Student: The target is a cupin type-2 domain-containing protein from a Rhodospirillaceae bacterium.

Target sequence: MTHALAHTYDVSEREMIVETRDVRVHTLLLTAGQTIPWHKHSNVDDTFLCMTGKMTIRTDSEDAEISLKPGERYTAPAGVGHFVEPATDEGTKFLLIQAVGQHDYIPLDDPA

Starting nanobody, numbered sequentially along the chain: EVQLVESGGGLVQAGGSLRLSCVASGIISNSNILAWYRQPPGNERDWVATIYGRRTRYADSVKGRFTVSRDNAKNTLYLQMNSLEPEDTATYYCWDQKRQIWGQGTLVTVSS

Modelled complex:
């Protein structure tokens, strides 16, 4: 099955490094104006590793806000809604590991 | 097929205000990531502001002076620009991240 994620938003760069039925590893670049909208996954965790710039991840568990500098990482567990944006005008490039399990993409409405 | 049309640009004295509008020919909703960019004469486009749902983000150079907003019933994105400076002189573009479309732009000239 094709990857459903790519069609709900667009990013400046995406490079798939590993793709199997259970594991996806890729890098993404968000320029300053771009975001990854609210979504969740049924079976996989999303691990973000910041490579350049600074990124903000928001989650719907306790409305947490996580900031990552280069070299820092955060894992959004399966079932937890999350939202990603650059923290500064510089934008951000990050590694995203989606594992282990069958991948899906469940868009969520923006919280009120 | 969806088009964005900016309006409201013009000549204004430093310290003045303008409100820009961007009307979409298709439906926009809280799930759309919409942004304003600007292109100063002879330069590249710079990010100005983004709105997604109720969240807004601004470039450091415009924080506190510019406000982005949206009226989904009118399929319209707004940029309220206050305390304008000559450095704000640019063609202003609206942008829809999901659709990857730009408007044609509206020129703002700020005289000293």
């Amino acid at each position: 099955m094709t990857h459903a994620l790519a069609h709900t938003y667009d990013v400046s760069e995406r490079e798939m490094i590993v793709e199997t039925r259970d594991v996806r590893v890729h890098t993404l670049l968000l320029t300053a104006g771009q975001t990854i909208p609210w979504h969740k996954h049924s079976n996989v965790d999303d691990t973000f590793l910041c490579m350049t710039g600074k990124m903000t991840i928001r989650t719907d568990s306790e409305d947490a806000e996580i900031s990552l500098k280069p070299g820092e990482r955060y894992t959004a567990p399966a079932g937890v809604g999350h939202f990603v944006e650059p923290a500064t005008d510089e934008g951000t490039k990050f590694l995203l590991i989606q594992a282990v399990g069958q991948h899906d993409y469940i868009p969520l409405d923006d919280p009120a | 097929e969806v088009q964005l049309v900016e309006s409201g640009g013009g000549l204004v004295q430093a310290g003045g205000s303008l409100r820009l509008s961007c009307v979409a020919s298709g439906i926009i909703s809280n799930s759309n990531i919409l942004a304003w960019y600007r292109q100063p004469p002879g330069n590249e486009r710079d990010w100005v502001a983004t709105i997604y749902g109720r969240r807004t983000r601004y470039a450091d150079s415009v924080k506190g002076r510019f406000t982005v907003s949206r009226d989904n019933a009118k399929n319209t994105l707004y940029l309220q620009m206050n305390s304008l400076e000559p450095e704000d002189t640019a063609t202003y573009y609206c942008w829809d991240q999901k659709r990857q479309i730009w408007g044609q732009g509206t020129l703002v000239t700020v005289s000293s």

Tutor: All the structures and outcomes we discuss are computed predictions, with nothing measured.

Student: What happens with Tyr52Ala, in the binder's CDR2?

Tutor: Tyr52 lies against the target's Pro37, Trp38 and Phe83 and hydrogen-bonds to the Trp38 backbone. The mutant ranks far higher than the start and becomes the reference, the design to beat. Of those contacts, Ala52 keeps only Phe83. The ring may be too bulky here, costing more in fit than its contacts return.

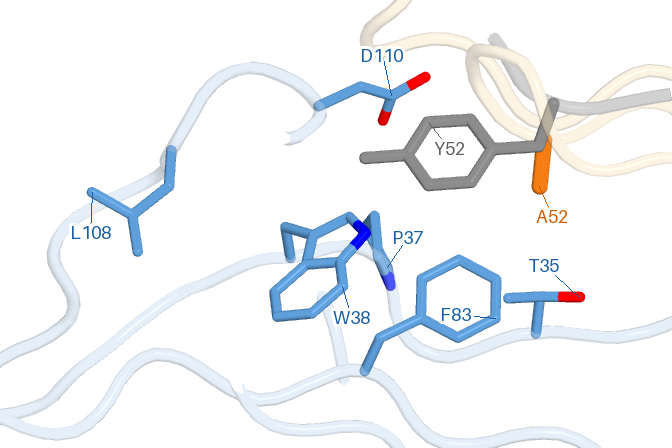
Tyr52Ala is shown near the target's Pro37, Trp38 and Phe83, with the old side chain gray, the new one orange and target residues blue. In every panel, a dashed line is a polar contact in that particular model; the text goes by what most predictions agree on, which may be fewer bonds.

Student: And Gln97Arg, in CDR3?

Tutor: Gln97 hydrogen-bonds to the backbone of the target's Asp10 and Thr35 and rests against Gln34. This mutant scores far below the reference, with no reliable binding pose predicted. Glutamine's amide can both donate and accept hydrogen bonds, and the longer, charged arginine probably cannot reproduce that fit.

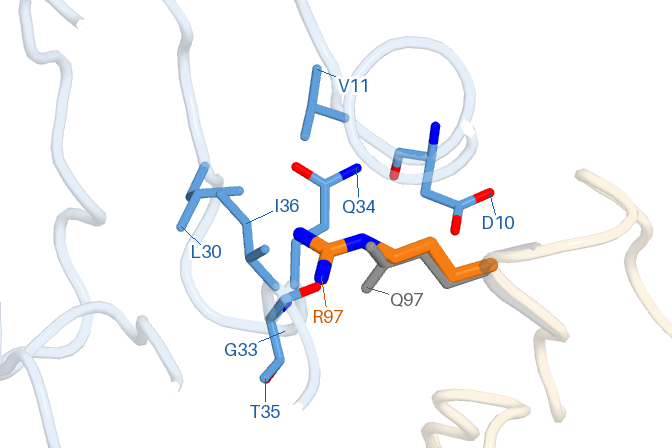
Gln97Arg is overlaid on the reference pose near the target's Asp10, Gln34 and Thr35.

Student: What about Ile33Val together with Lys98Ile?

Tutor: In CDR1, Ile33 touches the target's Thr35, while Lys98 in CDR3 has no consistent partner. The pair ranks better, and both mutations carry forward. Val33 meets Pro37 as well as Thr35, and Ile98 reaches the target's Thr8. Closer nonpolar packing could explain the gain, though neither mutation can be credited alone.

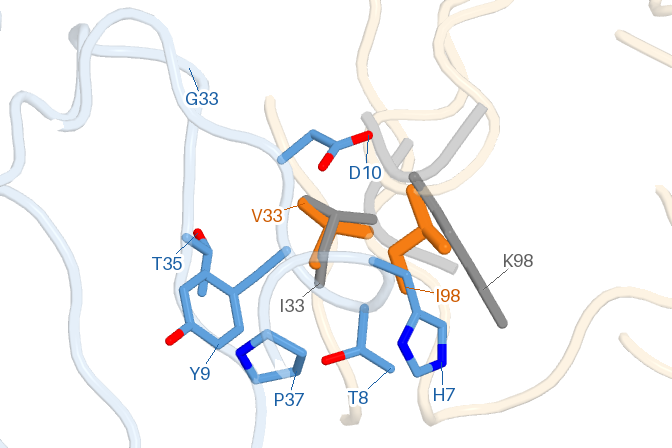
Ile33Val and Lys98Ile appear with the target's Thr8, Thr35 and Pro37.

Student: How does Ala52Val fare?

Tutor: Ala52 now sits against the target's Thr35 and Phe83. With valine the design ranks lower. Val52 holds on to Phe83 but not Thr35, and the binder's Thr50 stops packing against the target's Gly33. Even a small branched side chain seems to nudge this patch apart.

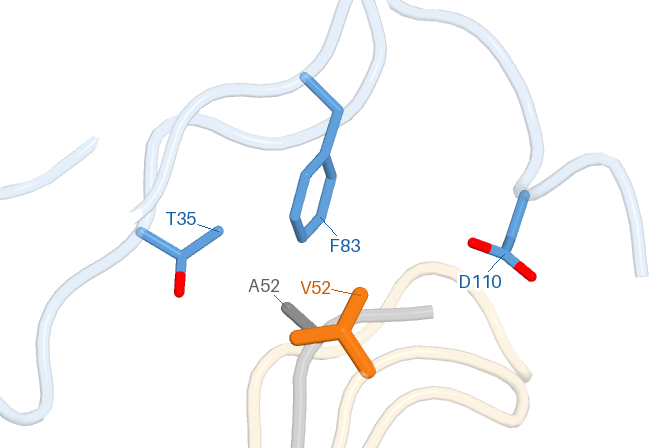
Ala52Val is drawn beside the target's Thr35 and Phe83.

Student: What does Arg55Lys do in CDR2?

Tutor: Arg55 forms a salt bridge with the target's Glu85 and lies against Phe83 and Arg58, despite sharing the latter's charge. The mutant ranks worse. Lys55 keeps all these partners, so the contacts do not explain the drop. Perhaps arginine's flat guanidinium group suits this surface better than lysine's compact amine.

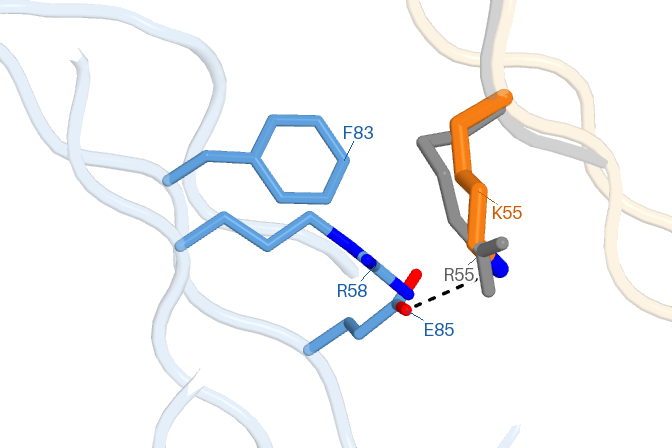
Arg55Lys is shown among the target's Arg58, Phe83 and Glu85.

Student: Suppose Ala59Glu is combined with Gln97Ile?

Tutor: Ala59 in CDR2 only grazes the target's Asp89, and Gln97 makes its backbone hydrogen bonds to Asp10 and Thr35. The combination falls far below the reference, and its placement on the target is uncertain. Isoleucine's side chain cannot form those bonds, and glutamate may be repelled by Asp89. Either change, or both, could be responsible.

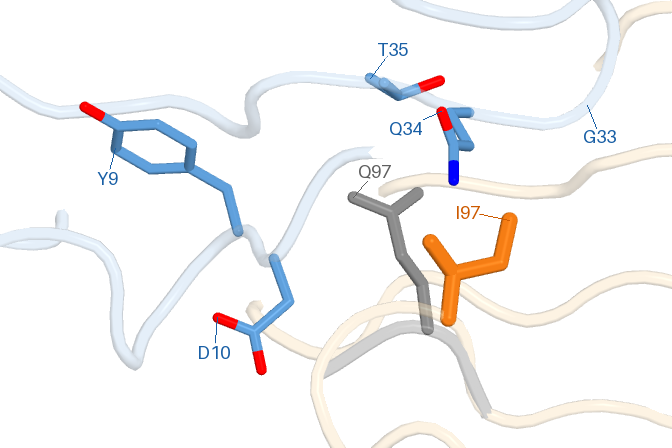
Gln97Ile is laid onto the reference pose beside the target's Asp10, Gln34 and Thr35.

Student: And Arg55Glu with Arg57Gly?

Tutor: Both CDR2 arginines form salt bridges with the target's Glu85. Arg57 also packs against Glu85 and Pro86, and hydrogen-bonds to Thr35 and the backbone of Ala32 and Gln34. This mutant ranks far worse, without a dependable pose. It puts an acid near Glu85 and removes a well-connected side chain, both plausible costs that cannot be separated here.

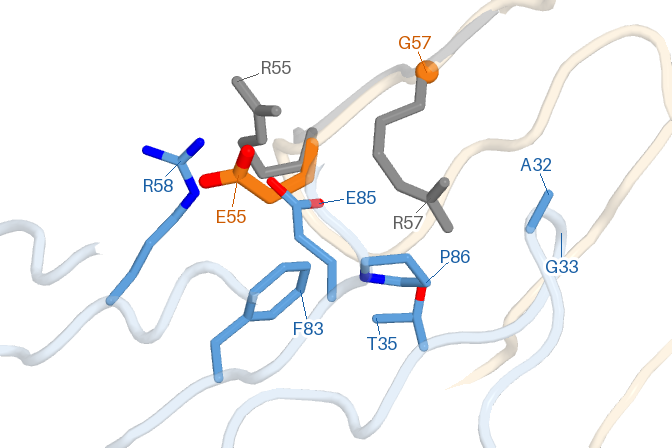
Arg55Glu and Arg57Gly are overlaid on the reference pose near the target's Thr35, Arg58, Glu85 and Pro86.

Student: Where do Asn30Gln and Ile98Val leave things?

Tutor: Asn30 in CDR1 just brushes the target's Asp110, and Ile98 rests on Thr8. The mutant ranks about level with the reference, so neither mutation is kept. Gln30 has no steady contact, while Val98 still meets Thr8. Both spots appear to tolerate conservative changes.

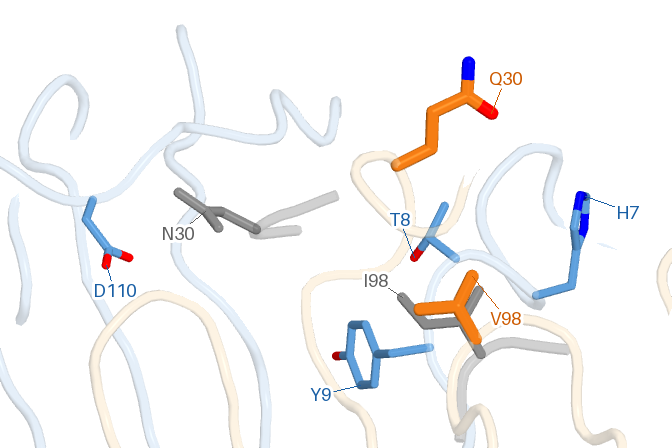
Asn30Gln and Ile98Val are shown with the target's Thr8 and Asp110.

Student: What about Gln97Leu by itself?

Tutor: This replaces the amide that bonds to the target's Asp10 and Thr35 backbone. The design ranks far lower, and no trustworthy pose emerges. Leucine is close to glutamine in size but nonpolar. Taken with the arginine result, that suggests the site needs both the right reach and the right hydrogen-bonding groups.

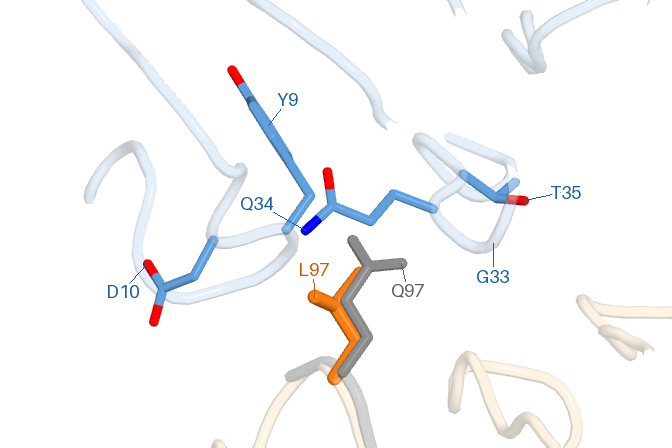
Gln97Leu is superimposed on the reference pose by the target's Asp10, Gln34 and Thr35.

Student: How does Ala52Arg compare?

Tutor: The alanine's methyl group contacts the target's Thr35 and Phe83. Arginine scores far below it, leaving the pose unresolved. A long, charged side chain probably has no room here, in line with the valine and tyrosine results.

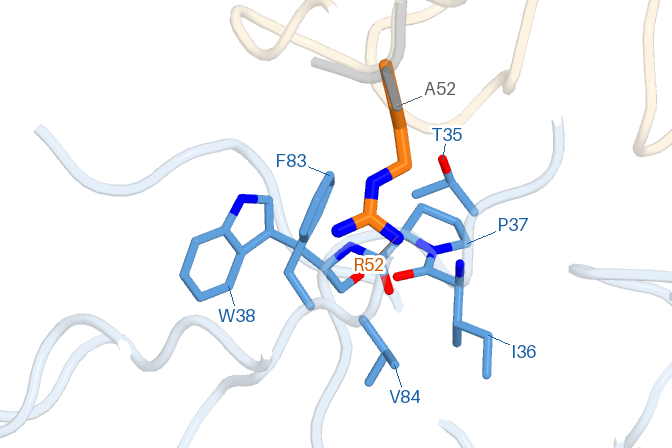
Ala52Arg is placed on the reference pose near the target's Thr35, Pro37, Trp38 and Phe83.

Student: And Ser31Arg, in CDR1?

Tutor: Ser31 makes only glancing contact with the target's Pro37. The mutant ranks higher and becomes the new reference. Arg31 lies along Pro107 and Leu108 and forms a salt bridge with Asp109. Its length and positive charge seem well matched to the target's acidic C-terminal tail.

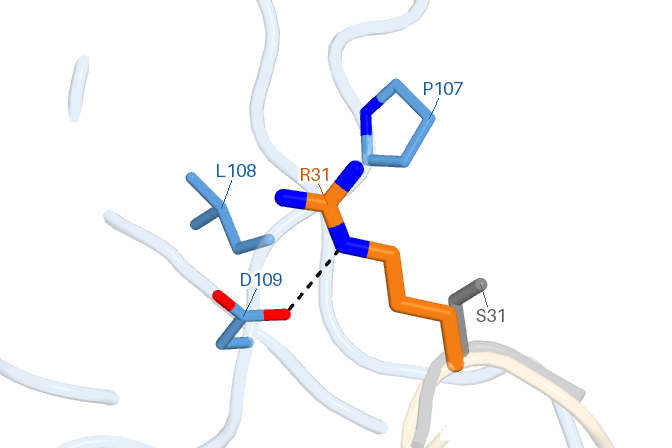
Ser31Arg is drawn with the target's Pro107, Leu108 and Asp109.

Student: What follows from Arg31Tyr plus Arg54Gln?

Tutor: Arg31 has the tail contacts just described. Arg54 in CDR2 packs on the target's Asp110, bonds to it through its own backbone, and hydrogen-bonds to the Pro111 backbone. The double mutant ranks far worse. Tyr31 still lies along the tail and bonds to the target's Ala6 backbone, but the salt bridge is gone, and Gln54 has no stable partner. The binder's Val33, Thr50 and Ala52 also lose contacts, though Gln97 gains some with Thr35. Removing two positive charges beside an acidic tail is a likely cause, but each mutation's share is unknown.

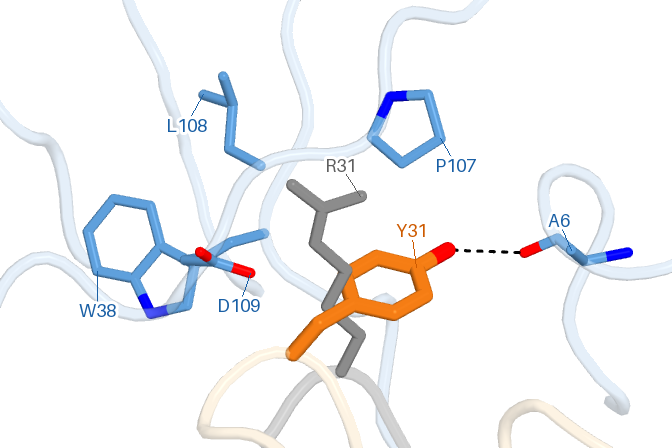
Arg31Tyr appears with the target's Ala6, Pro107, Leu108 and Asp109.

Student: What about Arg54Lys alone?

Tutor: Arg54 engages the target's Asp110 and Pro111. The ranking is essentially unchanged, and arginine stays. Lys54 keeps the packing and backbone bond with Asp110 but loses the bond to Pro111. That bond looks dispensable, at least while the side chain remains long and positive.

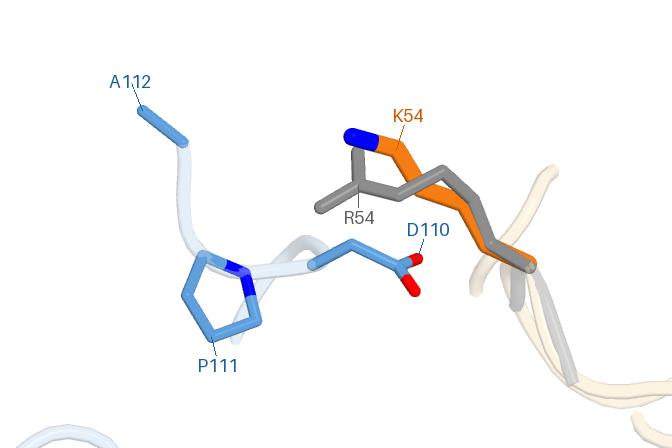
Arg54Lys is shown beside the target's Asp110, Pro111 and Ala112.

Student: And Asn30Asp with Ala52Tyr?

Tutor: Asn30 skims the target's Asp110, and Ala52 sits on Thr35 and Phe83. Together the mutations score far below the reference. Tyr52 touches Thr35, Pro37 and Trp38 and regains its bond to the Trp38 backbone, but Phe83 is lost, and the binder's Arg54 stops packing on Asp110. Asp30 has no lasting contact. Given the first mutant, tyrosine's bulk is the main suspect, though a new acid near the tail may contribute.

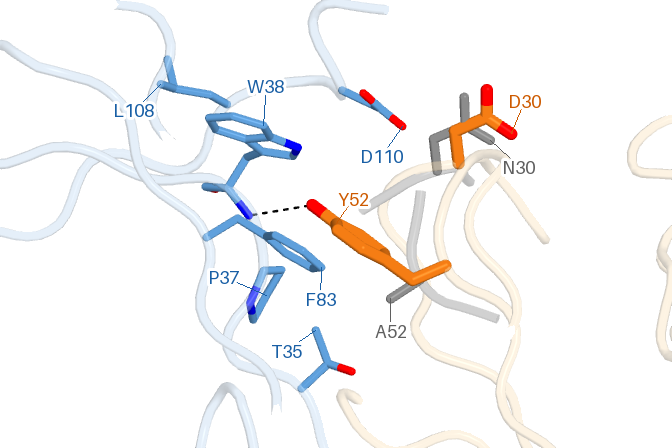
Asn30Asp and Ala52Tyr are shown with the target's Thr35, Pro37, Trp38, Phe83 and Asp110.

Student: How does Tyr58Asn, in the binder's CDR2, turn out?

Tutor: Tyr58 has only marginal contact with the target's Asp89. The mutant ranks far lower. Asn58 makes the same faint contact, so the interface offers no explanation. The ring may support the nanobody's own structure, but that is a guess.

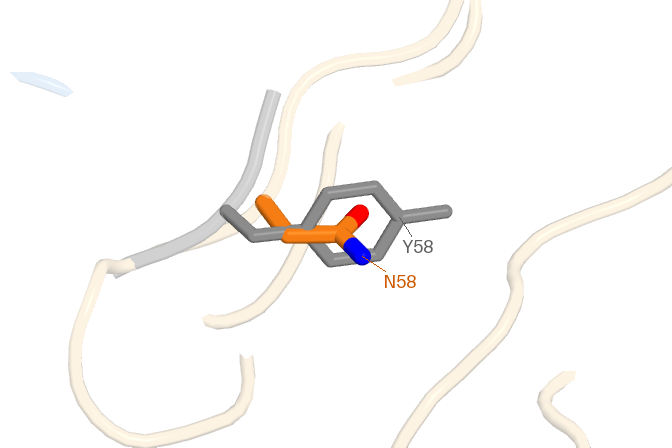
Tyr58Asn is shown with no target residue close enough to draw.

Student: What about Arg31Gly?

Tutor: Arg31 lies on the target's Pro107 and Leu108 and pairs with Asp109. Glycine ranks worse, and like the original serine it merely brushes Pro37. This supports the idea that arginine helps by reaching the tail.

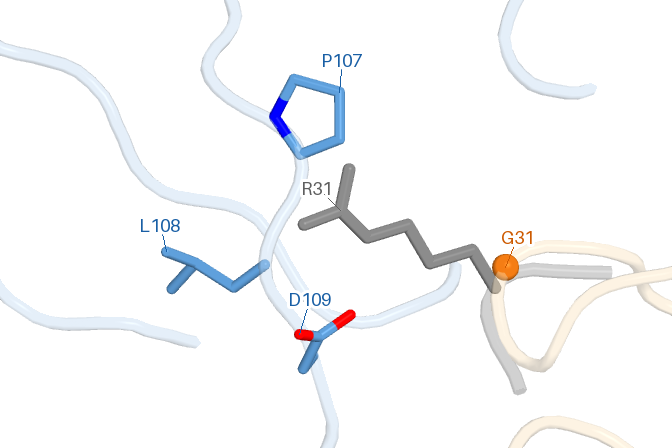
Arg31Gly is drawn near the target's Pro107, Leu108 and Asp109.

Student: And Gly53Ala, in CDR2?

Tutor: Gly53 sits at the edge of contact with the target's Asp110. Adding a methyl group puts the design below the reference. Ala53 lightly touches Trp38, Asp109 and Asp110, while the binder's Arg54 gains a salt bridge to Asp110 and loses its bond to Pro111. Since lysine loses that bond without penalty, the cause more likely lies in tight space or a backbone shape that favors glycine.

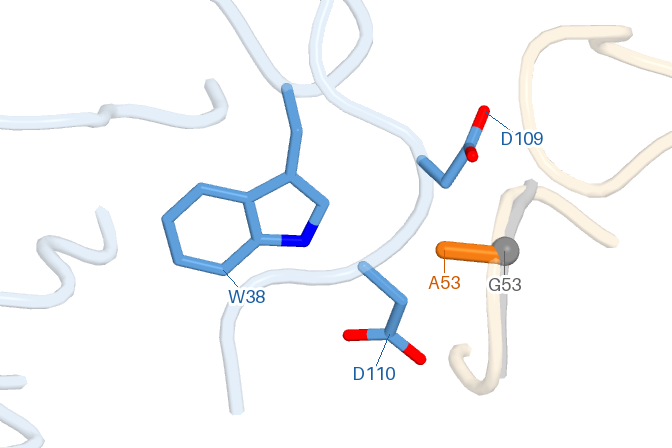
Gly53Ala appears with the target's Trp38, Asp109 and Asp110.

Student: What does Ala59Leu do?

Tutor: Ala59 is barely within reach of the target's Asp89. The mutant ranks far worse. Leu59 gets no better hold on Asp89, but contacts shift elsewhere. The binder's Val33 and Ala52 leave Thr35, Arg54 trades packing on Asp110 for Ala112, and Arg31 and Trp95 gain packing on Asp109 and Asp10, respectively. The larger side chain may disturb how the whole nanobody sits.

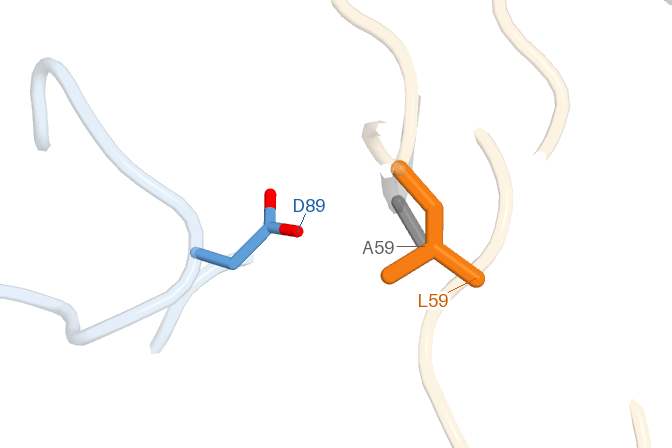
Ala59Leu is shown next to the target's Asp89.

Student: Which design comes out best overall?

Tutor: The one carrying Ser31Arg, Ile33Val, Tyr52Ala and Lys98Ile. It ranks far above the start, and its interface is predicted with confidence.

Final sequence: EVQLVESGGGLVQAGGSLRLSCVASGIISNRNVLAWYRQPPGNERDWVATIAGRRTRYADSVKGRFTVSRDNAKNTLYLQMNSLEPEDTATYYCWDQIRQIWGQGTLVTVSS

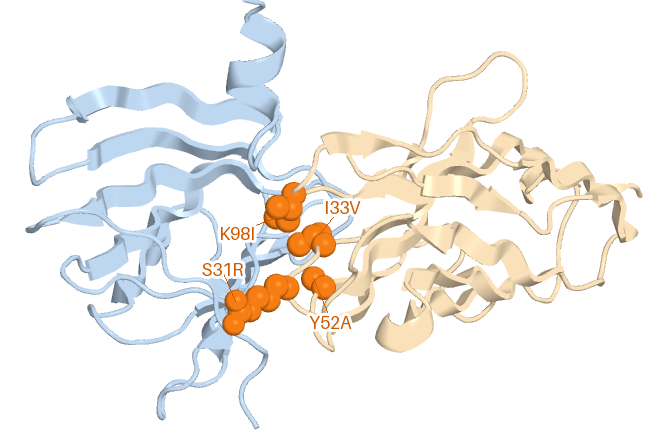
The whole final complex is shown with the target pale blue, the binder pale orange and side chains that differ from the start as orange spheres.

Student: So what does this target want from a binder?

Tutor: The predictions favor a close fit along the target's Ala32 to Pro37 stretch, held by the binder's Val33, Trp47, Thr50, Ala52, Arg57, Trp95 and Gln97. Position 52 does best small, and position 97 does best as glutamine, bonding to the target's backbone. Trp47, Thr50 and Trp95 are never varied, so their value is inferred from contacts alone.

Around that core, the predictions favor positive side chains facing the target's acids: arginines at binder positions 55 and 57 for Glu85, arginine at 31 for Asp109, and arginine or lysine at 54 by Asp110. Isoleucine or valine seems acceptable at 98, though its Thr8 contact is not a firm part of the final interface.

They disfavor bulk at binder position 52, arginine or nonpolar replacements at 97, and stripping away those positive charges. They also favor leaving Gly53, Tyr58 and Ala59 as they are, even though these residues hardly meet the target.